# Shaping a minibinder against a DUF4468 protein

The target is a DUF4468 domain-containing protein from the bacterium Emticicia. The site of interest spans several beta strands and the loops beside them.

Target sequence: MYRLLIYLTLLLPATTFAQRVANFSYKNFNAKDFEAYGFWVNANQVGDINYSYKTPEGDIKSMKLQYEGVDMMNGEKAFKVLFPNNLRLYVIPKKNNTLKIASLDGKYSKTFRWLYEGPVEGRGTFCEACAENAAEATKLLTTYYLK

The starting design, a 66-residue minibinder: GMPPEDMFVVLYQYVNFMLSQNPGKYSPEDREELARLLKQMQKAVEAGDDERVLELKDQILKILRQ

A model of the two together, with the target as the first chain:
Amino acid sequence: MYRLLIYLTLLLPATTFAQRVANFSYKNFNAKDFEAYGFWVNANQVGDINYSYKTPEGDIKSMKLQYEGVDMMNGEKAFKVLFPNNLRLYVIPKKNNTLKIASLDGKYSKTFRWLYEGPVEGRGTFCEACAENAAEATKLLTTYYLK
Amino acid sequence: GMPPEDMFVVLYQYVNFMLSQNPGKYSPEDREELARLLKQMQKAVEAGDDERVLELKDQILKILRQ
């Protein structure tokens, strides 16, 4: 009797908020050589940021970027990323679910599109934490990287 | 399906994430093996050896999911 009451008490839910973990990547489909940015949201916070690119020798390399917080660029919210060589760029999520990545002075920019432009079926079963579509990826960036 | 180059990039990013989120799960030996397998996968992508790419993906995932 008493032990059943303890079990019923323990069955009362502790209210916890779900922790969001997600990966999503954007590719420059206009580039001659492969380049892409990958973003994580981890425990409802900014996670790792990776830049991947093809070297002139044909190797694909990746580097971790540093998140440097939110700023404004020409009236749009942006966040800054810092490369290991101290290059800083703005990342500007757009309403059409692309990313504009620009120099701080705004003179040079590139447009990146969500890496899985086609059906999700091809990205494989291994990416349990991947965002499901471009709109979700934009929402994750605006919610966590631009807050 | 996903082009092999894109698959390699996604898997590379996933490995880095899993290592960072689970520091106690993966031994130094696991980390060395993952690095070796990723390098081999990169070479297989460059060579157009799609079957080898899929084999290496499976080997990497086996370590990650231990």
């Amino acid at each position: 009797m008493y032990r059943l009451l303890i079990y019923l008490t323990l069955l009362l839910p502790a209210t916890t908020f779900a922790q969001r973990v997600a990966n999503f990547s954007y590719k420059n489909f206009n580039a001659k050589d492969f380049e892409a940015y990958g973003f994580w949201v981890n425990a409802n916070q900014v996670g790792d940021i990776n830049y991947s690119y093809k070297t002139p020798e044909g190797d694909i390399k990746s580097m971790k970027l540093q998140y440097e917080g939110v700023d404004m660029m020409n009236g749009e919210k942006a966040f800054k990323v810092l490369f290991p060589n101290n290059l800083r760029l703005y990342v500007i999520p757009k309403k059409n679910n692309t990313l504009k990545i620009a120099s701080l002075d705004g003179k040079y920019s590139k447009t990146f599109r969500w890496l899985y432009e086609g059906p999700v079926e091809g990205r494989g079963t291994f990416c349990e934490a991947c965002a499901e579509n471009a709109a979700e990826a934009t929402k994750l960036l605006t919610t966590y990287y631009l807050k | 399906g996903m082009p092999p180059e894109d698959m390699f990039v996604v898997l590379y990013q996933y490995v880095n994430f899993m290592l960072s989120q689970n520091p106690g799960k993966y031994s130094p030996e696991d980390r060395e093996e993952l690095a070796r397998l990723l390098k081999q996968m990169q070479k297989a992508v460059e060579a157009g050896d799609d079957e080898r790419v899929l084999e290496l993906k499976d080997q990497i995932l086996k370590i990650l999911r231990q």

Every structure and binding effect here is computed, not measured. Each variant changes binder residues in the best design so far, called the working design.

## 1. E5L+M7E+Y12F+N16M

The starting design has no reliable docking position, so its contacts are unknown. How does E5L+M7E+Y12F+N16M, in helix 1, rate for binding? Harmful, the prediction says. Docking remains uncertain, leaving no contacts to explain why.

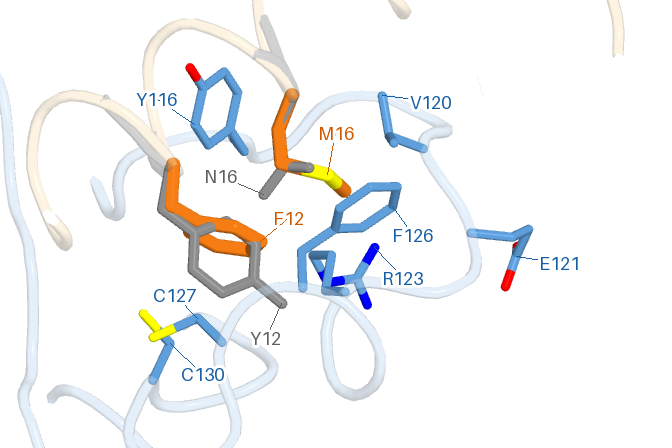
Y12F+N16M near target Tyr116 and Phe126, with the old binder overlaid on the new pose, old side chains gray, new ones orange and target residues blue. Only one of the repeated predictions is pictured each time, with dashes for its possible hydrogen bonds; only those that persist from model to model count as bonds in the text.

## 2. Q13V

Binder Gln13, in helix 1, likewise has no known partners. What does Q13V do to predicted affinity? It lowers it. This variant cannot be placed reliably either, and the starting design stays.

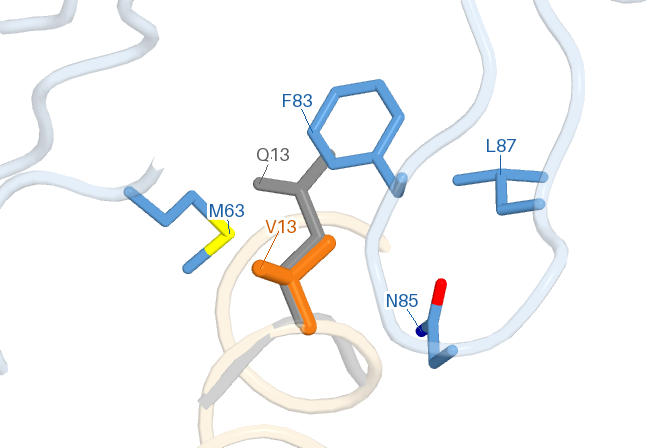
Q13V near target Met63 and Phe83, with the old binder overlaid on the new pose.

## 3. Y12F+Q13N+Q21R+K57R

With the original contacts still unknown, where does Y12F+Q13N+Q21R+K57R, spanning helices 1 and 3, land? Far above the start in predicted binding, making it the working design.

Binder Phe12 now rests against target Ser52, Ile60, Lys61 and Ser62, while Asn13 hydrogen-bonds to target Asn23 and Asn50. Arg21 forms a salt bridge with target Asp48, and Arg57 bonds to the backbone of target Gly124. Gripping both strands and a loop may settle the binder, though no single change can take the credit.

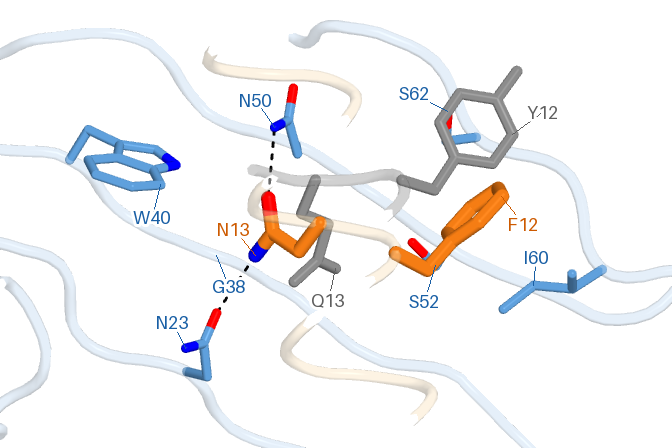
Q13N+Y12F with target Asn23, Asn50, Ser52 and Ile60.

## 4. M2G+M7A+F8Y+F17L

Met2, in the binder's opening loop, meets target residues Tyr116 through Pro119. In helix 1, Met7 touches target Phe126, Phe8 touches Phe29 and Ile60, and Phe17 touches Gln19, Trp40 and Asp48. Is M2G+M7A+F8Y+F17L good for binding? It is predicted to be very harmful. Reliable docking disappears, perhaps because three of the changes shrink contacting side chains.

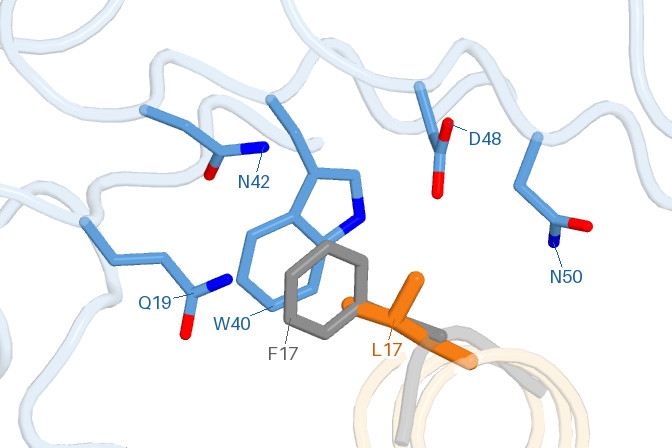
F17L with target Gln19, Trp40 and Asp48.

## 5. V10A

Val10, in binder helix 1, nestles against target Leu115, Glu117 and Phe126. What does V10A do to modelled affinity? It drops sharply, and the binder's placement becomes uncertain. Valine's two extra methyl groups probably fill a space that alanine leaves empty.

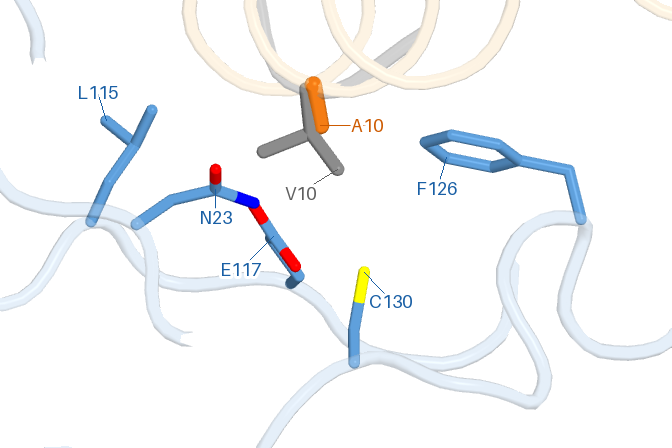
V10A with target Leu115, Glu117 and Phe126.

## 6. N16Q

Asn16, in binder helix 1, hydrogen-bonds to target Ser62. Where does N16Q land against the working design? Above it in predicted binding, so the change is kept. The longer Gln16 loses that bond and only grazes target Asn50 and Ser62, so the contacts do not explain the gain.

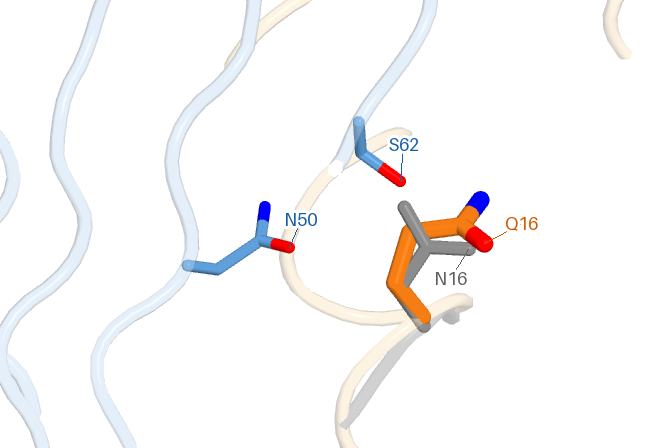
N16Q with target Asn50 and Ser62.

## 7. V9M+F17Q+Q42L+L61M

Binder Val9 touches target Phe29, Phe34 and Leu115, and Phe17 lies against target Trp40. Gln42 in helix 2 bonds to the target backbone at Gly58 and Ile60, while Leu61 in helix 3 meets target Phe126. How does V9M+F17Q+Q42L+L61M rate? Very damaging to computed binding.

Met9 shifts to target Lys27 and Phe34, Gln17 bonds to the target backbone at Gly38 and Phe39, and Met61 keeps target Phe126. Leu42 touches target Ile60, but its side chain cannot hydrogen-bond. Binder positions 8, 9 and 42 all lose target Phe29, a plausible cost.

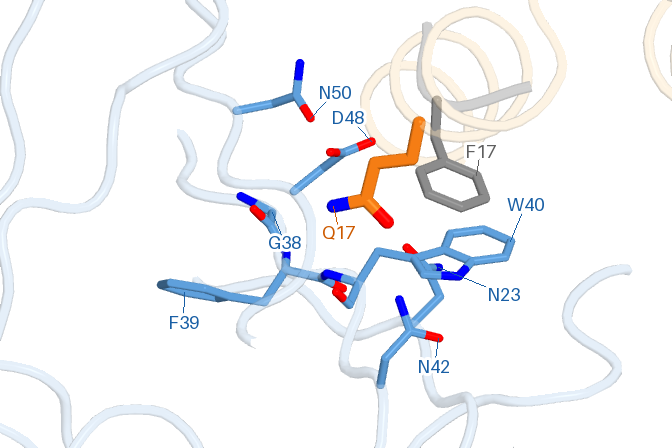
F17Q with target Gly38, Phe39 and Trp40.

## 8. Q16N+S20D+R21Q+R57K

Binder Gln16 and Arg21 make only light contact, Ser20 hydrogen-bonds to target Lys64, and Arg57 bonds to the target backbone at Arg123 and Gly124. What does Q16N+S20D+R21Q+R57K do to expected affinity? It lowers it greatly.

Asn16 and Gln21 bond to target Ser62 and Asp48, respectively. Asp20 pairs with target Lys64 but sits near the similarly negative Asp48, and Lys57 trades its backbone bonds for contact with target Phe126. Repulsion, lost bonds and the reversal of N16Q may all contribute.

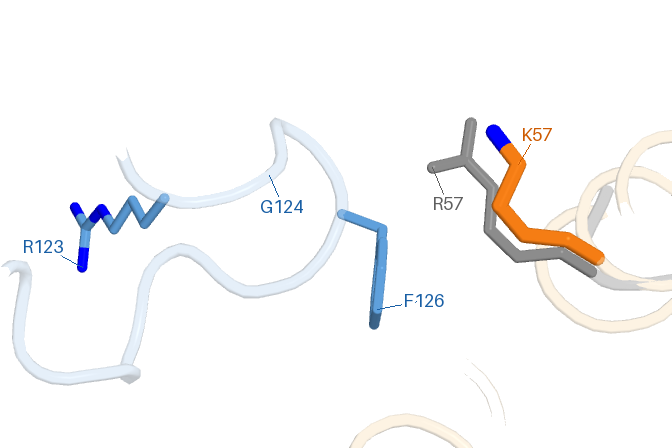
R57K with target Arg123, Gly124 and Phe126.

## 9. L54Q+D58R

In binder helix 3, Leu54 leans on target Val120 and Arg123, and Asp58 forms a salt bridge with that arginine. Where does L54Q+D58R fall? Far below the working design in predicted binding. Gln54 retains only target Arg123, and Arg58 finds no lasting partner. Losing both a hydrophobic contact and a charge pair likely loosens the hold on this loop.

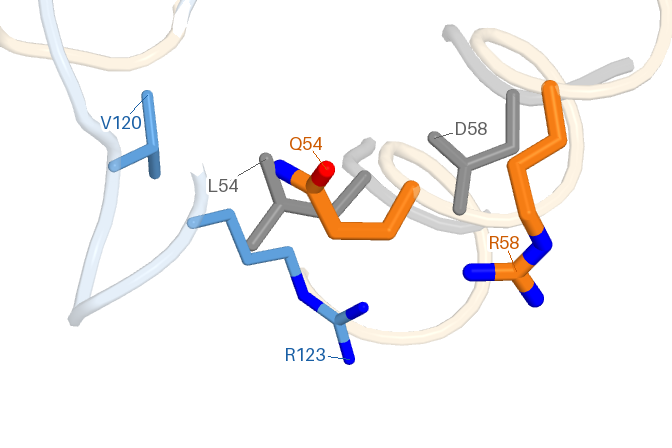
L54Q+D58R with target Val120 and Arg123.

## 10. E5D+V10M+Y14F+L54Y

Binder Glu5 touches target Phe29, Tyr14 spans target Trp40 and Phe126, and Val10 and Leu54 sit by target Leu115 and Val120, respectively. Does E5D+V10M+Y14F+L54Y help or harm? The prediction is severe harm, with no dependable docking. Larger side chains at positions 10 and 54 may crowd the interface.

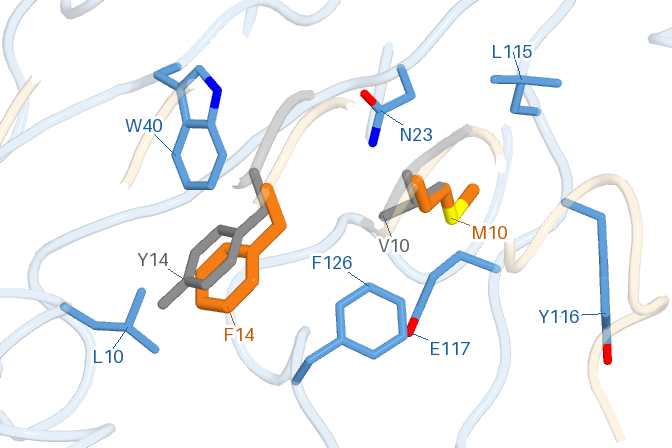
V10M+Y14F with target Trp40, Leu115 and Phe126.

## 11. N13F

In the working design, Asn13 hydrogen-bonds to target Ser52. What does N13F do to computed affinity? It falls steeply. The ring touches target Ala36, Tyr37, Gly38, Asn50 and Ser52, but the bond is gone. Binder Phe12 also loses target Lys61, and Tyr14 loses target Trp40, suggesting that the added bulk unsettles its neighbours.

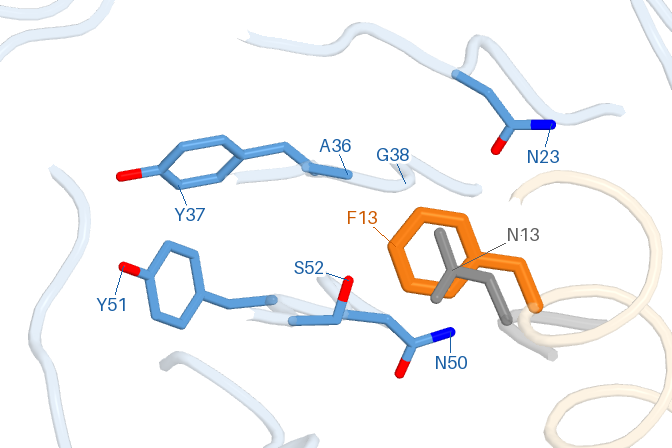
N13F with target Ala36, Asn50 and Ser52.

## 12. M2N+F17Y

Binder Met2 touches target Tyr116 and Glu117, while Phe17 covers target Gln19, Trp40 and Asp48. Where does M2N+F17Y land? Far above the working design in modelled binding, and both changes carry forward.

Tyr17 keeps the ring's contacts and adds hydrogen bonds to target Gln19 and Asn42. Asn2 has no steady partner, but binder Met7 gains target Glu117 and Val120. The new hydroxyl is an appealing explanation, although neither change is tested alone.

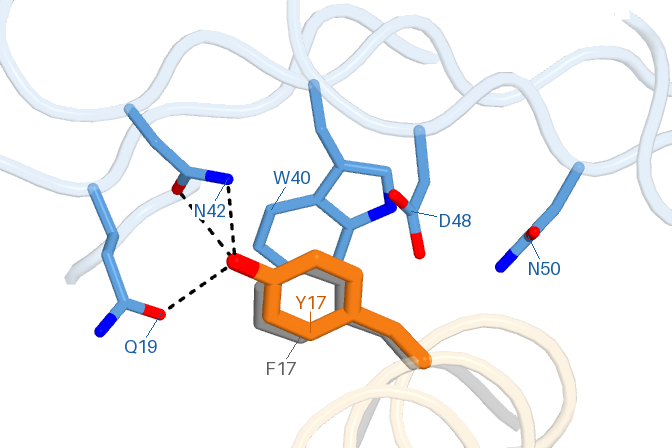
F17Y with target Gln19, Trp40 and Asn42.

## 13. F12Y+Y17F+S20D+R57K

Binder Phe12 lies across the strands, Tyr17 has its new bonds, Ser20 bonds to target Lys64, and Arg57 holds target Glu117 and Gly124. How does F12Y+Y17F+S20D+R57K rate? Harmful, by prediction.

Tyr12 loses target Ser52, and Phe17 keeps its packing without the bonds. Asp20 merely brushes target Lys64, and Lys57 only skims the loop. Weaker polar anchoring is the likely cause.

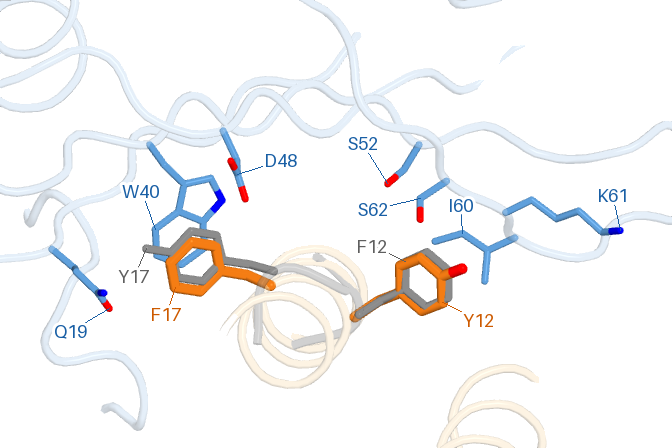
Y17F+F12Y with target Gln19, Trp40, Ser52 and Ile60.

## 14. Y14F

Tyr14, in binder helix 1, contacts target Trp40 and Phe126. What does Y14F alone do to predicted affinity? It leaves it about the same, so tyrosine stays. Phe14 keeps both contacts, suggesting that the ring does the work here.

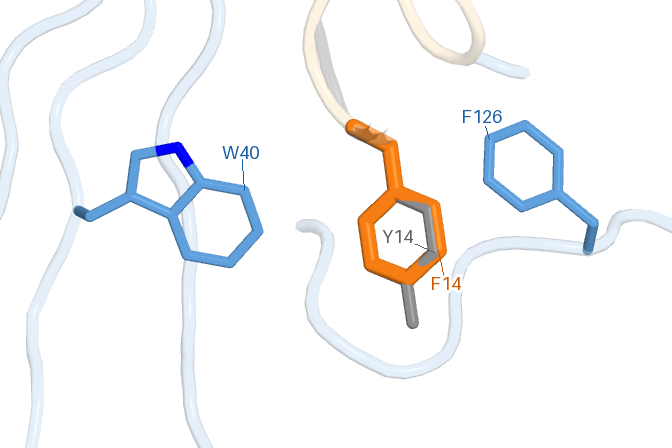
Y14F with target Trp40 and Phe126.

## 15. L11F

Leu11, in binder helix 1, also touches target Phe126. Where does L11F stand? Below the working design in expected binding. Phe11 has the same partner, so the contacts offer no clear reason, though a rigid ring may fit less comfortably.

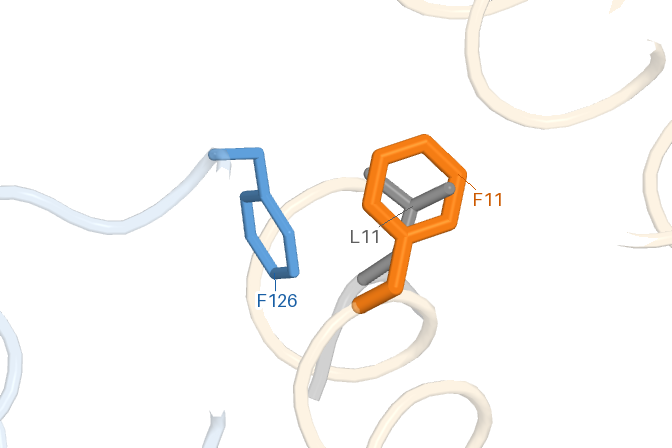
L11F with target Phe126.

## 16. Y17I+S20N

Binder Tyr17 bonds to target Gln19 and Asn42, and Ser20 to target Lys64. Is Y17I+S20N beneficial? No, it is predicted to weaken binding. Ile17 touches target Trp40, Asp48 and Asn50, while Asn20 makes no lasting contact. The hydrogen bonds lost at both positions probably matter.

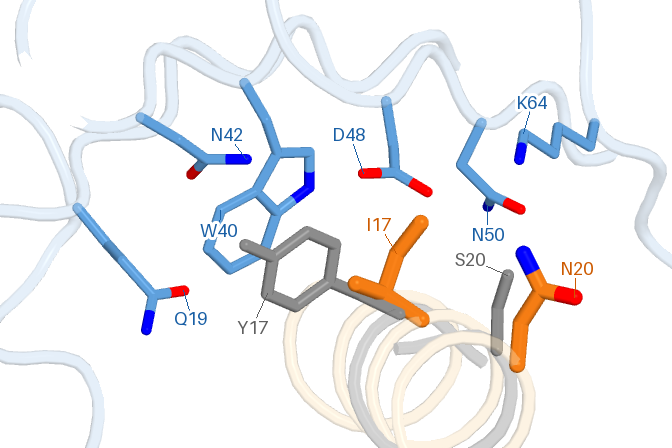
Y17I+S20N with target Gln19, Trp40, Asn42 and Lys64.

## What this target wants

The best design is variant 12, which carries M2N+Y12F+Q13N+N16Q+F17Y+Q21R+K57R. It docks confidently and is predicted to bind far better than the start.

Its sequence: GNPPEDMFVVLFNYVQYMLSRNPGKYSPEDREELARLLKQMQKAVEAGDDERVLELRDQILKILRQ

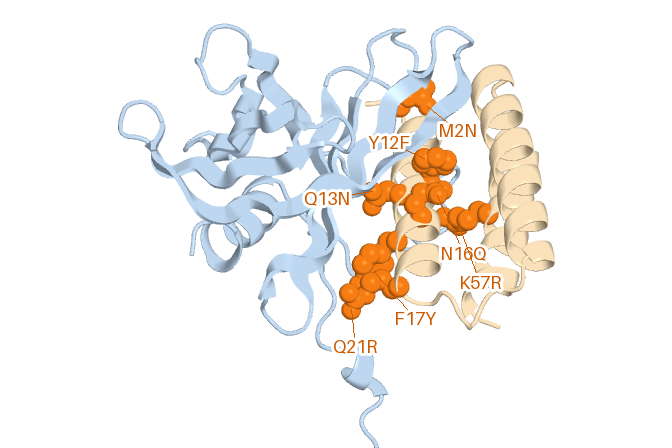
The final complex, with the target pale blue, the binder pale orange and side chains that differ from the start as orange spheres.

The predictions favor a largely hydrophobic face on binder helix 1, at positions 7 to 12 and 14, set against target Phe29, Trp40, Ile60, Leu115 and Phe126. Fit seems to count: valine beats alanine at 10, leucine beats phenylalanine at 11, and either tyrosine or phenylalanine serves at 14. Single changes also favor small, polar asparagine over phenylalanine at 13, and glutamine over asparagine at 16.

Combined changes point, less directly, to binder Phe12 on the strands and to a set of polar anchors. Tyr17 offers a ring to target Trp40 and a hydroxyl to Gln19 and Asn42. Binder Ser20 and Arg21 pair with target Lys64 and Asp48, and Gln42 bonds to the target backbone. From helix 3, Leu54, Arg57 and Asp58 hold the target loop around Arg123 through packing, hydrogen bonds and complementary charge.

The predictions discourage trimming the hydrophobic face, adding a bulky ring at 13, giving up those anchors, or placing like charges beside target Asp48 and Arg123.